The target is a polyprotein from Peronosporaceae, possibly a single domain of it.

Target sequence: MTPRLHEFKMDAGTAMAKHLNAFDELVVGIQKLGEPVDEARQLVVLLNSLPAEYELISSIIENAKDITLTEVKEKLLKECERL

Starting binder sequence: SDESIYSLALQIAVLVKGNEKPVERFFRRKYKKSPEDFYEFKNELEEVIKKPSVYSKQINDNLDFLIKKTFSEDEIEEFLKKILEILEEELKKQ

Modelled complex:
């Protein structure tokens, strides 16, 4: 289970909304198997899944105080429109 | 362009929160992908620096979205000049 989180990467050409849905499905699946994945862990996995083009927004997110996963997803969706 | 102004606000936000390295890598990647797009961005940055009163509102709107913080026109101009300095240093390495 845990290796699947480390291997989770954004496919080239994939829409961010599709990537976020795939991420959510993966987390739900792992939690249904009894492995808790807290929001901090989810954030790390999600940011690590992104290609280099997202480095600027990832830097801001990593340094943000009290940012929620919902806010992170909003920022990533906006950044995808720029890219 | 609106996309370029958003990108400048994003880079300012990075500089405010930490270090110059993500900005350096952004320009390095941009040049490798398309030198033409790199020079177009450079030209837009130079235009924004010349007219801070025209663009500062839009930059601050994006900064509020990104980091919940805004800056004076003078501070924005200072950040933009720093971004241009980083861009030019990366260009020298090409």

None of these binders has been made or tested; all structures and binding effects are predictions.

## Step 1: R29L

Q: Is R29L predicted to be a stronger or a weaker binder than the parent, the best design so far?

A: Weaker. In the binder's second helix, R29 forms a salt bridge with target E55 and a hydrogen bond to the backbone of target A52. Leucine can make neither and only rests against target E53, apparently a poor trade. The starting design stays.

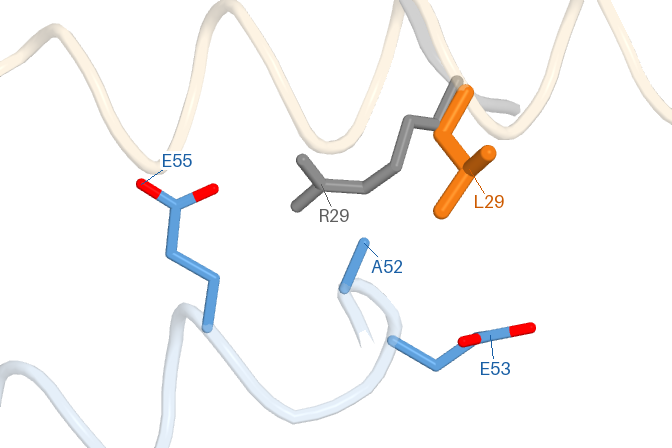
R29L near target A52, E53 and E55, with the old side chain gray, the new one orange and target residues blue. These views use one predicted model apiece and draw its polar contacts as dashes; the discussion ignores those that don't recur across predictions.

## Step 2: S7N and R29N

Q: Would this variant be expected to bind less well than the parent?

A: Yes, far less well. N7, in the first helix, draws closer to target R82, but N29 loses all lasting contact. Asparagine is short and uncharged, so the missing salt bridge probably contributes. Neither replacement is kept.

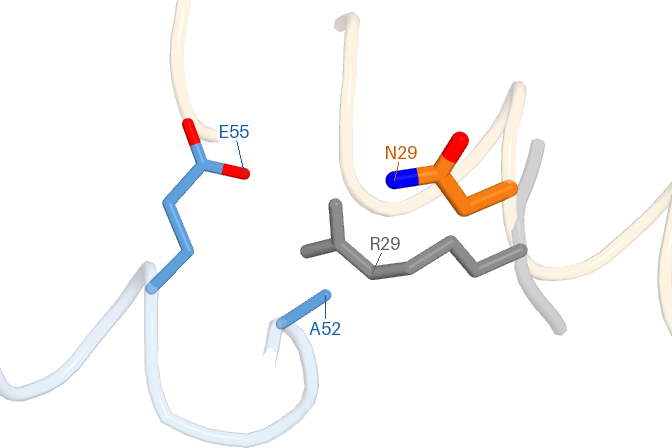
R29N with target A52 and E55.

## Step 3: R25L

Q: Is it correct that R25L outperforms the parent in predicted binding?

A: Incorrect; it underperforms badly and is dropped. Binder R25 makes a second salt bridge to target E55, which leucine hardly reaches. The glutamate seems to favor having both arginines beside it.

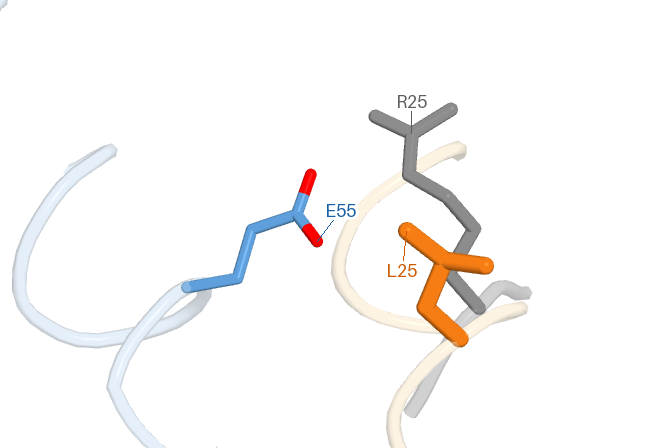
R25L with target E55.

## Step 4: Y6F

Q: Does the modelling make Y6F a stronger or a weaker candidate?

A: Stronger. Binder Y6 lies against target K78 and R82 and hydrogen-bonds to E79. Phenylalanine gives up that bond but touches all three, and binder S7 settles against R82. The ring's fit along these long side chains seems to matter more than the hydroxyl. Y6F becomes the parent.

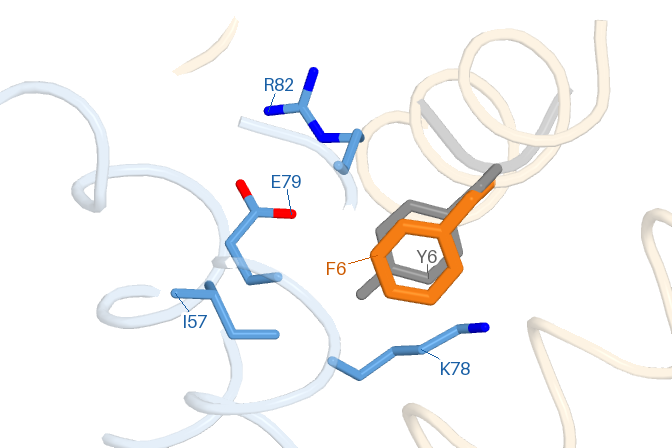
Y6F among target I57, K78, E79 and R82.

## Step 5: P22N and F26W

Q: Is this pair predicted to bind less well than the parent?

A: Yes, by a wide margin, so it is discarded. In the second helix, N22 trades proline's contact with target E55 for a hydrogen bond to S59, while W26 still meets target L56. The larger ring or the loss of rigid proline may disturb the fit, but the contacts do not settle it.

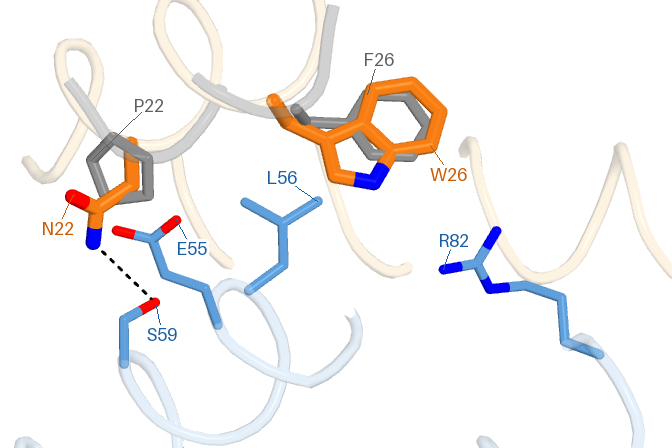
P22N and F26W with target E55, L56, S59 and R82.

## Step 6: V14A

Q: Does V14A outperform the parent in computed binding?

A: No, it underperforms and is not kept. Binder V14 sits against target L56, whereas alanine only grazes L56 and I60. Binder L10 also loses L56 and meets R82, although P22 picks up L56. The smaller side chain probably leaves this hydrophobic patch less well covered.

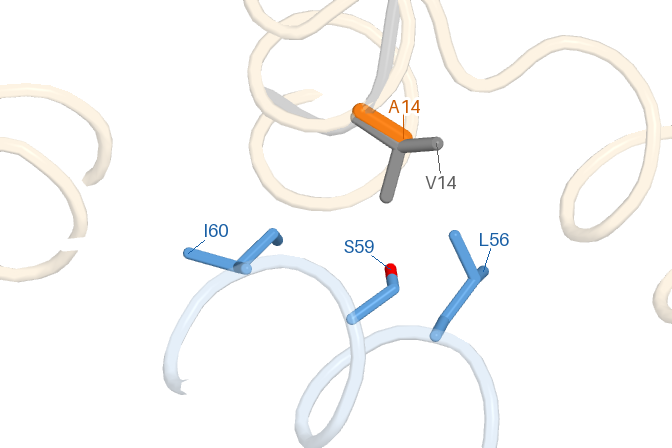
V14A beside target L56, S59 and I60.

## Step 7: L10Q and K17Q

Q: Are these replacements expected to strengthen or weaken binding?

A: Strengthen it. Binder L10 touches target L56, I57 and I60; glutamine retains L56 and I60 and adds a hydrogen bond to E79. Q17 keeps lysine's contact with target N63, and also leans on I60 and hydrogen-bonds to its backbone. Glutamine's nonpolar stem and polar tip plausibly suit the rim of a hydrophobic patch. Both enter the parent, their separate contributions unknown.

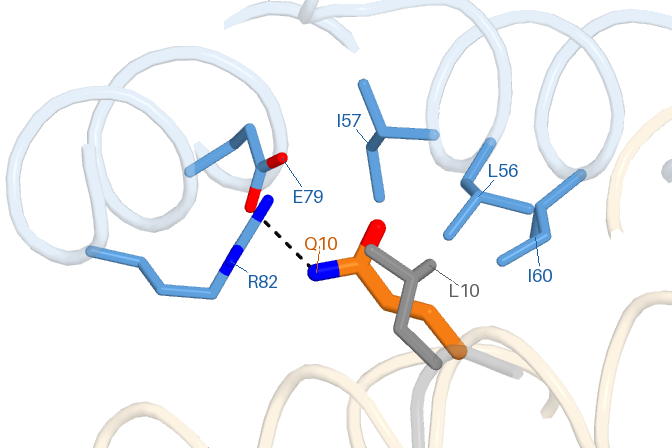
L10Q among target L56, I57, I60, E79 and R82.

## Step 8: S7T and N62L

Q: Would this variant bind less well than the parent, by prediction?

A: Yes, less well. T7 turns serine's contact with target R82 into a hydrogen bond, and binder Q10 bonds to R82 too. In the fourth helix, L62 loses asparagine's faint contact with target K78. These changes do not explain the decline, and the parent stands.

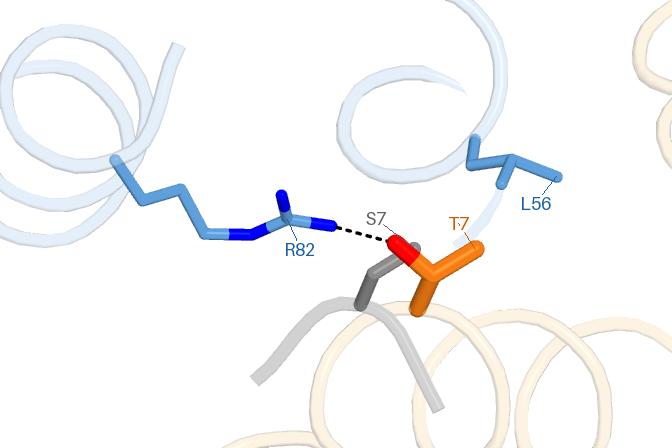
S7T with target L56 and R82.

## Step 9: Q10F and F65W

Q: Is it correct to expect this variant to outbind the parent?

A: Incorrect; it falls far short and is dropped. In the parent, Q10 bridges target L56, I60 and E79, while F65 rests on target K75 and K78 and hydrogen-bonds to K75 through its own backbone. The variant cannot be placed reliably on the target, so its contacts are unknown. Crowding by either larger side chain is possible.

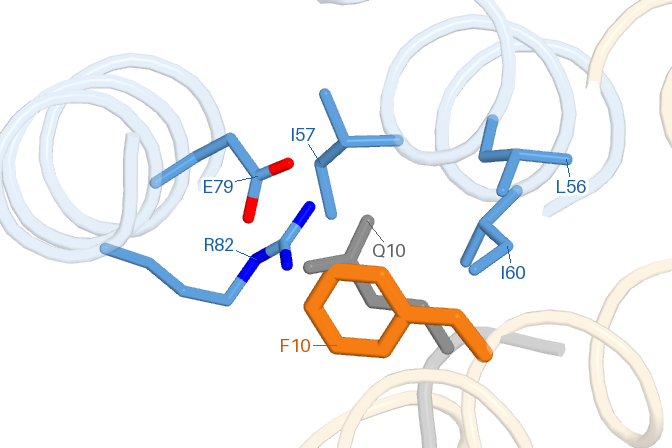
Q10F with target L56, I57, I60, E79 and R82.

## Step 10: V14L and Q17Y

Q: Is this a stronger or a weaker candidate in the modelling?

A: Neither; it seems equivalent. L14 extends valine's contact with target I60 to L56 and S59. Y17 still touches target I60 and N63 but loses the backbone hydrogen bond. The effects may cancel, or both may be small. The parent is unchanged.

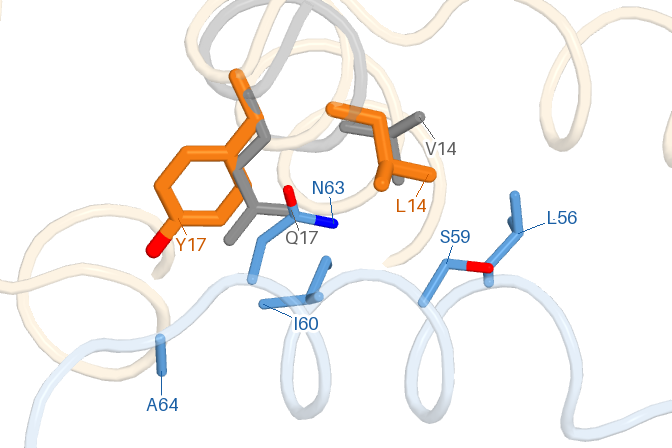
V14L and Q17Y along target L56, S59, I60, N63 and A64.

## Step 11: F65V and L66F

Q: Should this pair be expected to bind less well than the parent?

A: Yes, much less well. V65 loses phenylalanine's hold on target K75 and K78, backbone hydrogen bond included, while F66 meets target I60 more fully than leucine does. Binder F6 also loses K78, and Q17 its bond to I60. New polar contacts with target R82 and S59 evidently fail to compensate. The ring at 65 may be an anchor; neither replacement is kept.

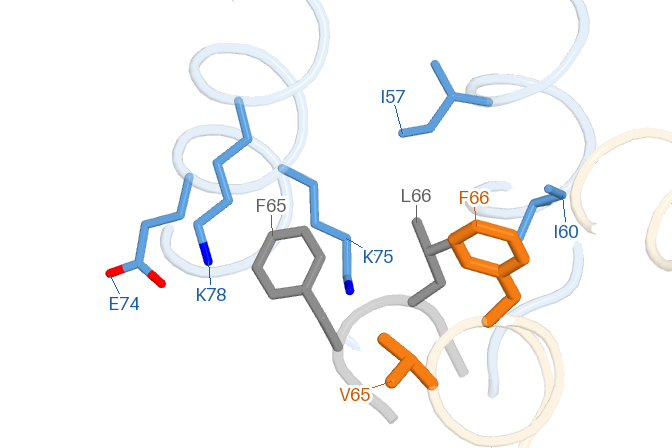
F65V and L66F with target I57, I60, E74, K75 and K78.

## Step 12: A13M and P22L

Q: Does this variant outperform the parent in predicted binding?

A: No, it does far worse and is set aside. M13 touches target I60, as alanine does, and L22 keeps target E55 while exchanging S59 for L56. Binder Q17, R25 and R29 each lose a contact, including R29's bond to the backbone of target A52. Added bulk at either site may displace these neighbors.

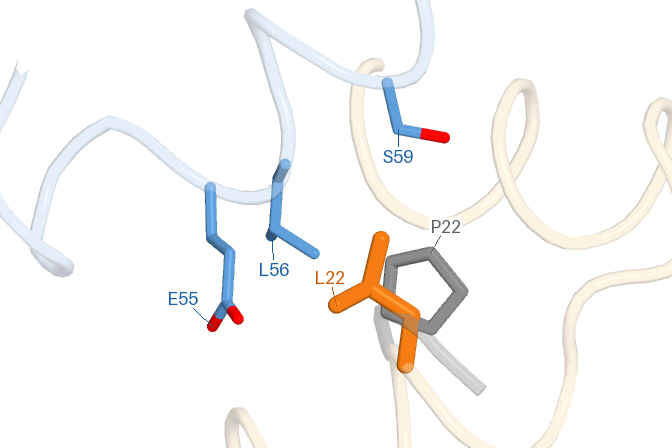
P22L beside target E55, L56 and S59.

## Step 13: S7A and N62H

Q: Is this pair computed to give a stronger or a weaker binder?

A: Stronger, and it becomes the parent. A7 touches target R82 much as serine does, and H62, like asparagine, only brushes target K78. Elsewhere, binder Q10 gains target I57 and L66 gains I60. Alanine favors helices and might steady the first one, but the benefit cannot be assigned to either replacement.

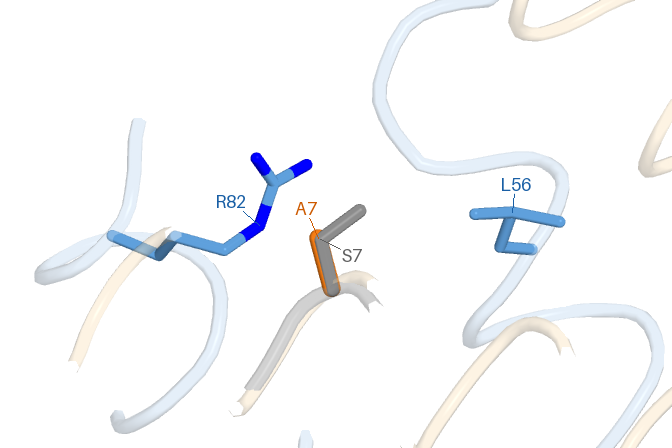
S7A with target L56 and R82.

## Step 14: Q17F and P22S

Q: Would predicted binding fall below the parent's?

A: No, it is about the same, and the parent stays. F17 keeps target N63 but loses I60 and the backbone bond. S22 gives up target S59 and hydrogen-bonds to E55, while binder N19 bonds to S59. These new bonds may offset the losses.

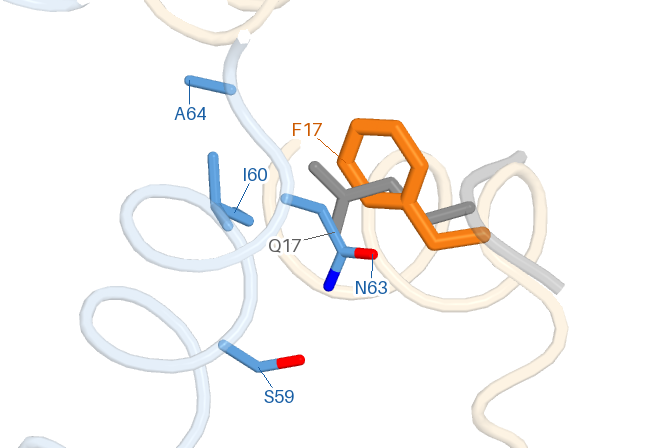
Q17F near target S59, I60, N63 and A64.

## Step 15: Q17D and I67V

Q: Is it correct that this variant is predicted to beat the parent?

A: Incorrect; performance is on par, so it is not adopted. The shorter D17 retains only target N63, and V67 grazes target I60 just as isoleucine does. Glutamine's hydrogen bond at binder position 17 appears dispensable.

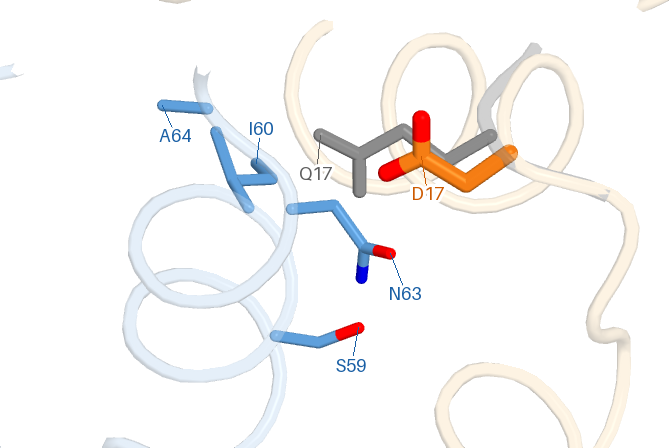
Q17D near target S59, I60, N63 and A64.

## Step 16: Q17M and L66E

Q: Is this variant expected to be a stronger or a weaker binder?

A: Far weaker, and it is dropped. M17 keeps only target N63, while E66 loses leucine's firm contact with target I60. Binder E3 and A7 lose target R82, and F6 loses K78. Since position 17 accepts varied side chains, a charge beside hydrophobic I57 and I60 is the likelier cause.

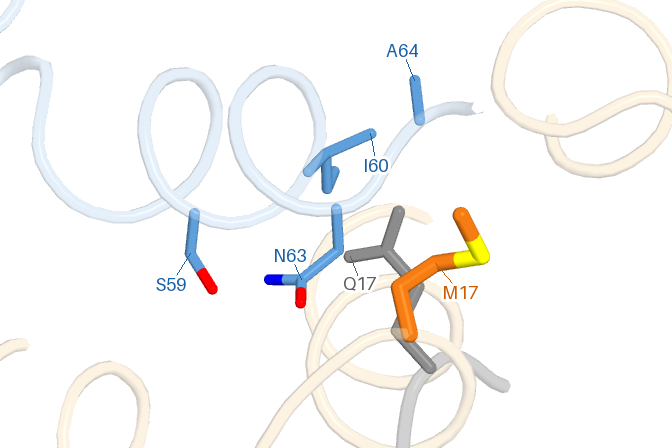
Q17M near target S59, I60, N63 and A64.

## What this target favors

The best design comes from step 13 and carries Y6F, S7A, L10Q, K17Q and N62H. It is predicted to bind far better than the starting design, with a confidently modelled interface.

Final binder sequence: SDESIFALAQQIAVLVQGNEKPVERFFRRKYKKSPEDFYEFKNELEEVIKKPSVYSKQINDHLDFLIKKTFSEDEIEEFLKKILEILEEELKKQ

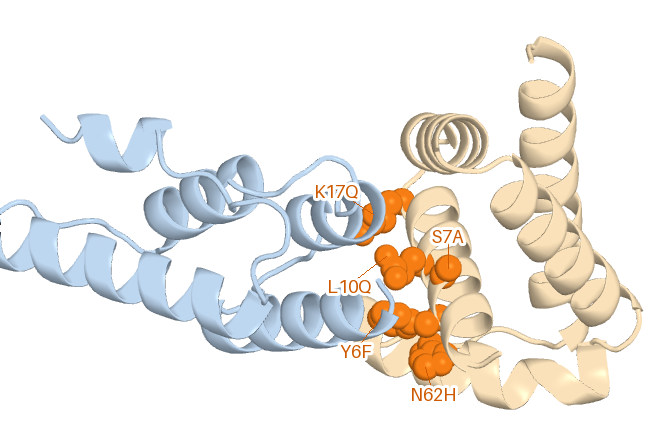
The final complex, with the target pale blue, the binder pale orange and side chains that differ from the start as orange spheres.

The predictions favor covering target L56, I57 and I60 with binder A13, V14, F26 and L66, alongside a glutamine at 10 that also hydrogen-bonds to target E79. They favor arginines at binder 25 and 29 for target E55, and phenylalanines at 6 and 65 against target K75, K78 and R82, with a small alanine at 7. Binder K68 adds a salt bridge to target E71 that no step tests, and position 17 looks permissive.

The clearest things to avoid are replacing either arginine with leucine and shrinking V14 to alanine. Paired replacements also caution, less conclusively, against a charge at 66, resizing the side chain at 65, and added bulk at 10, 13, 22 or 26. An extra hydrogen bond does not by itself promise better predicted binding.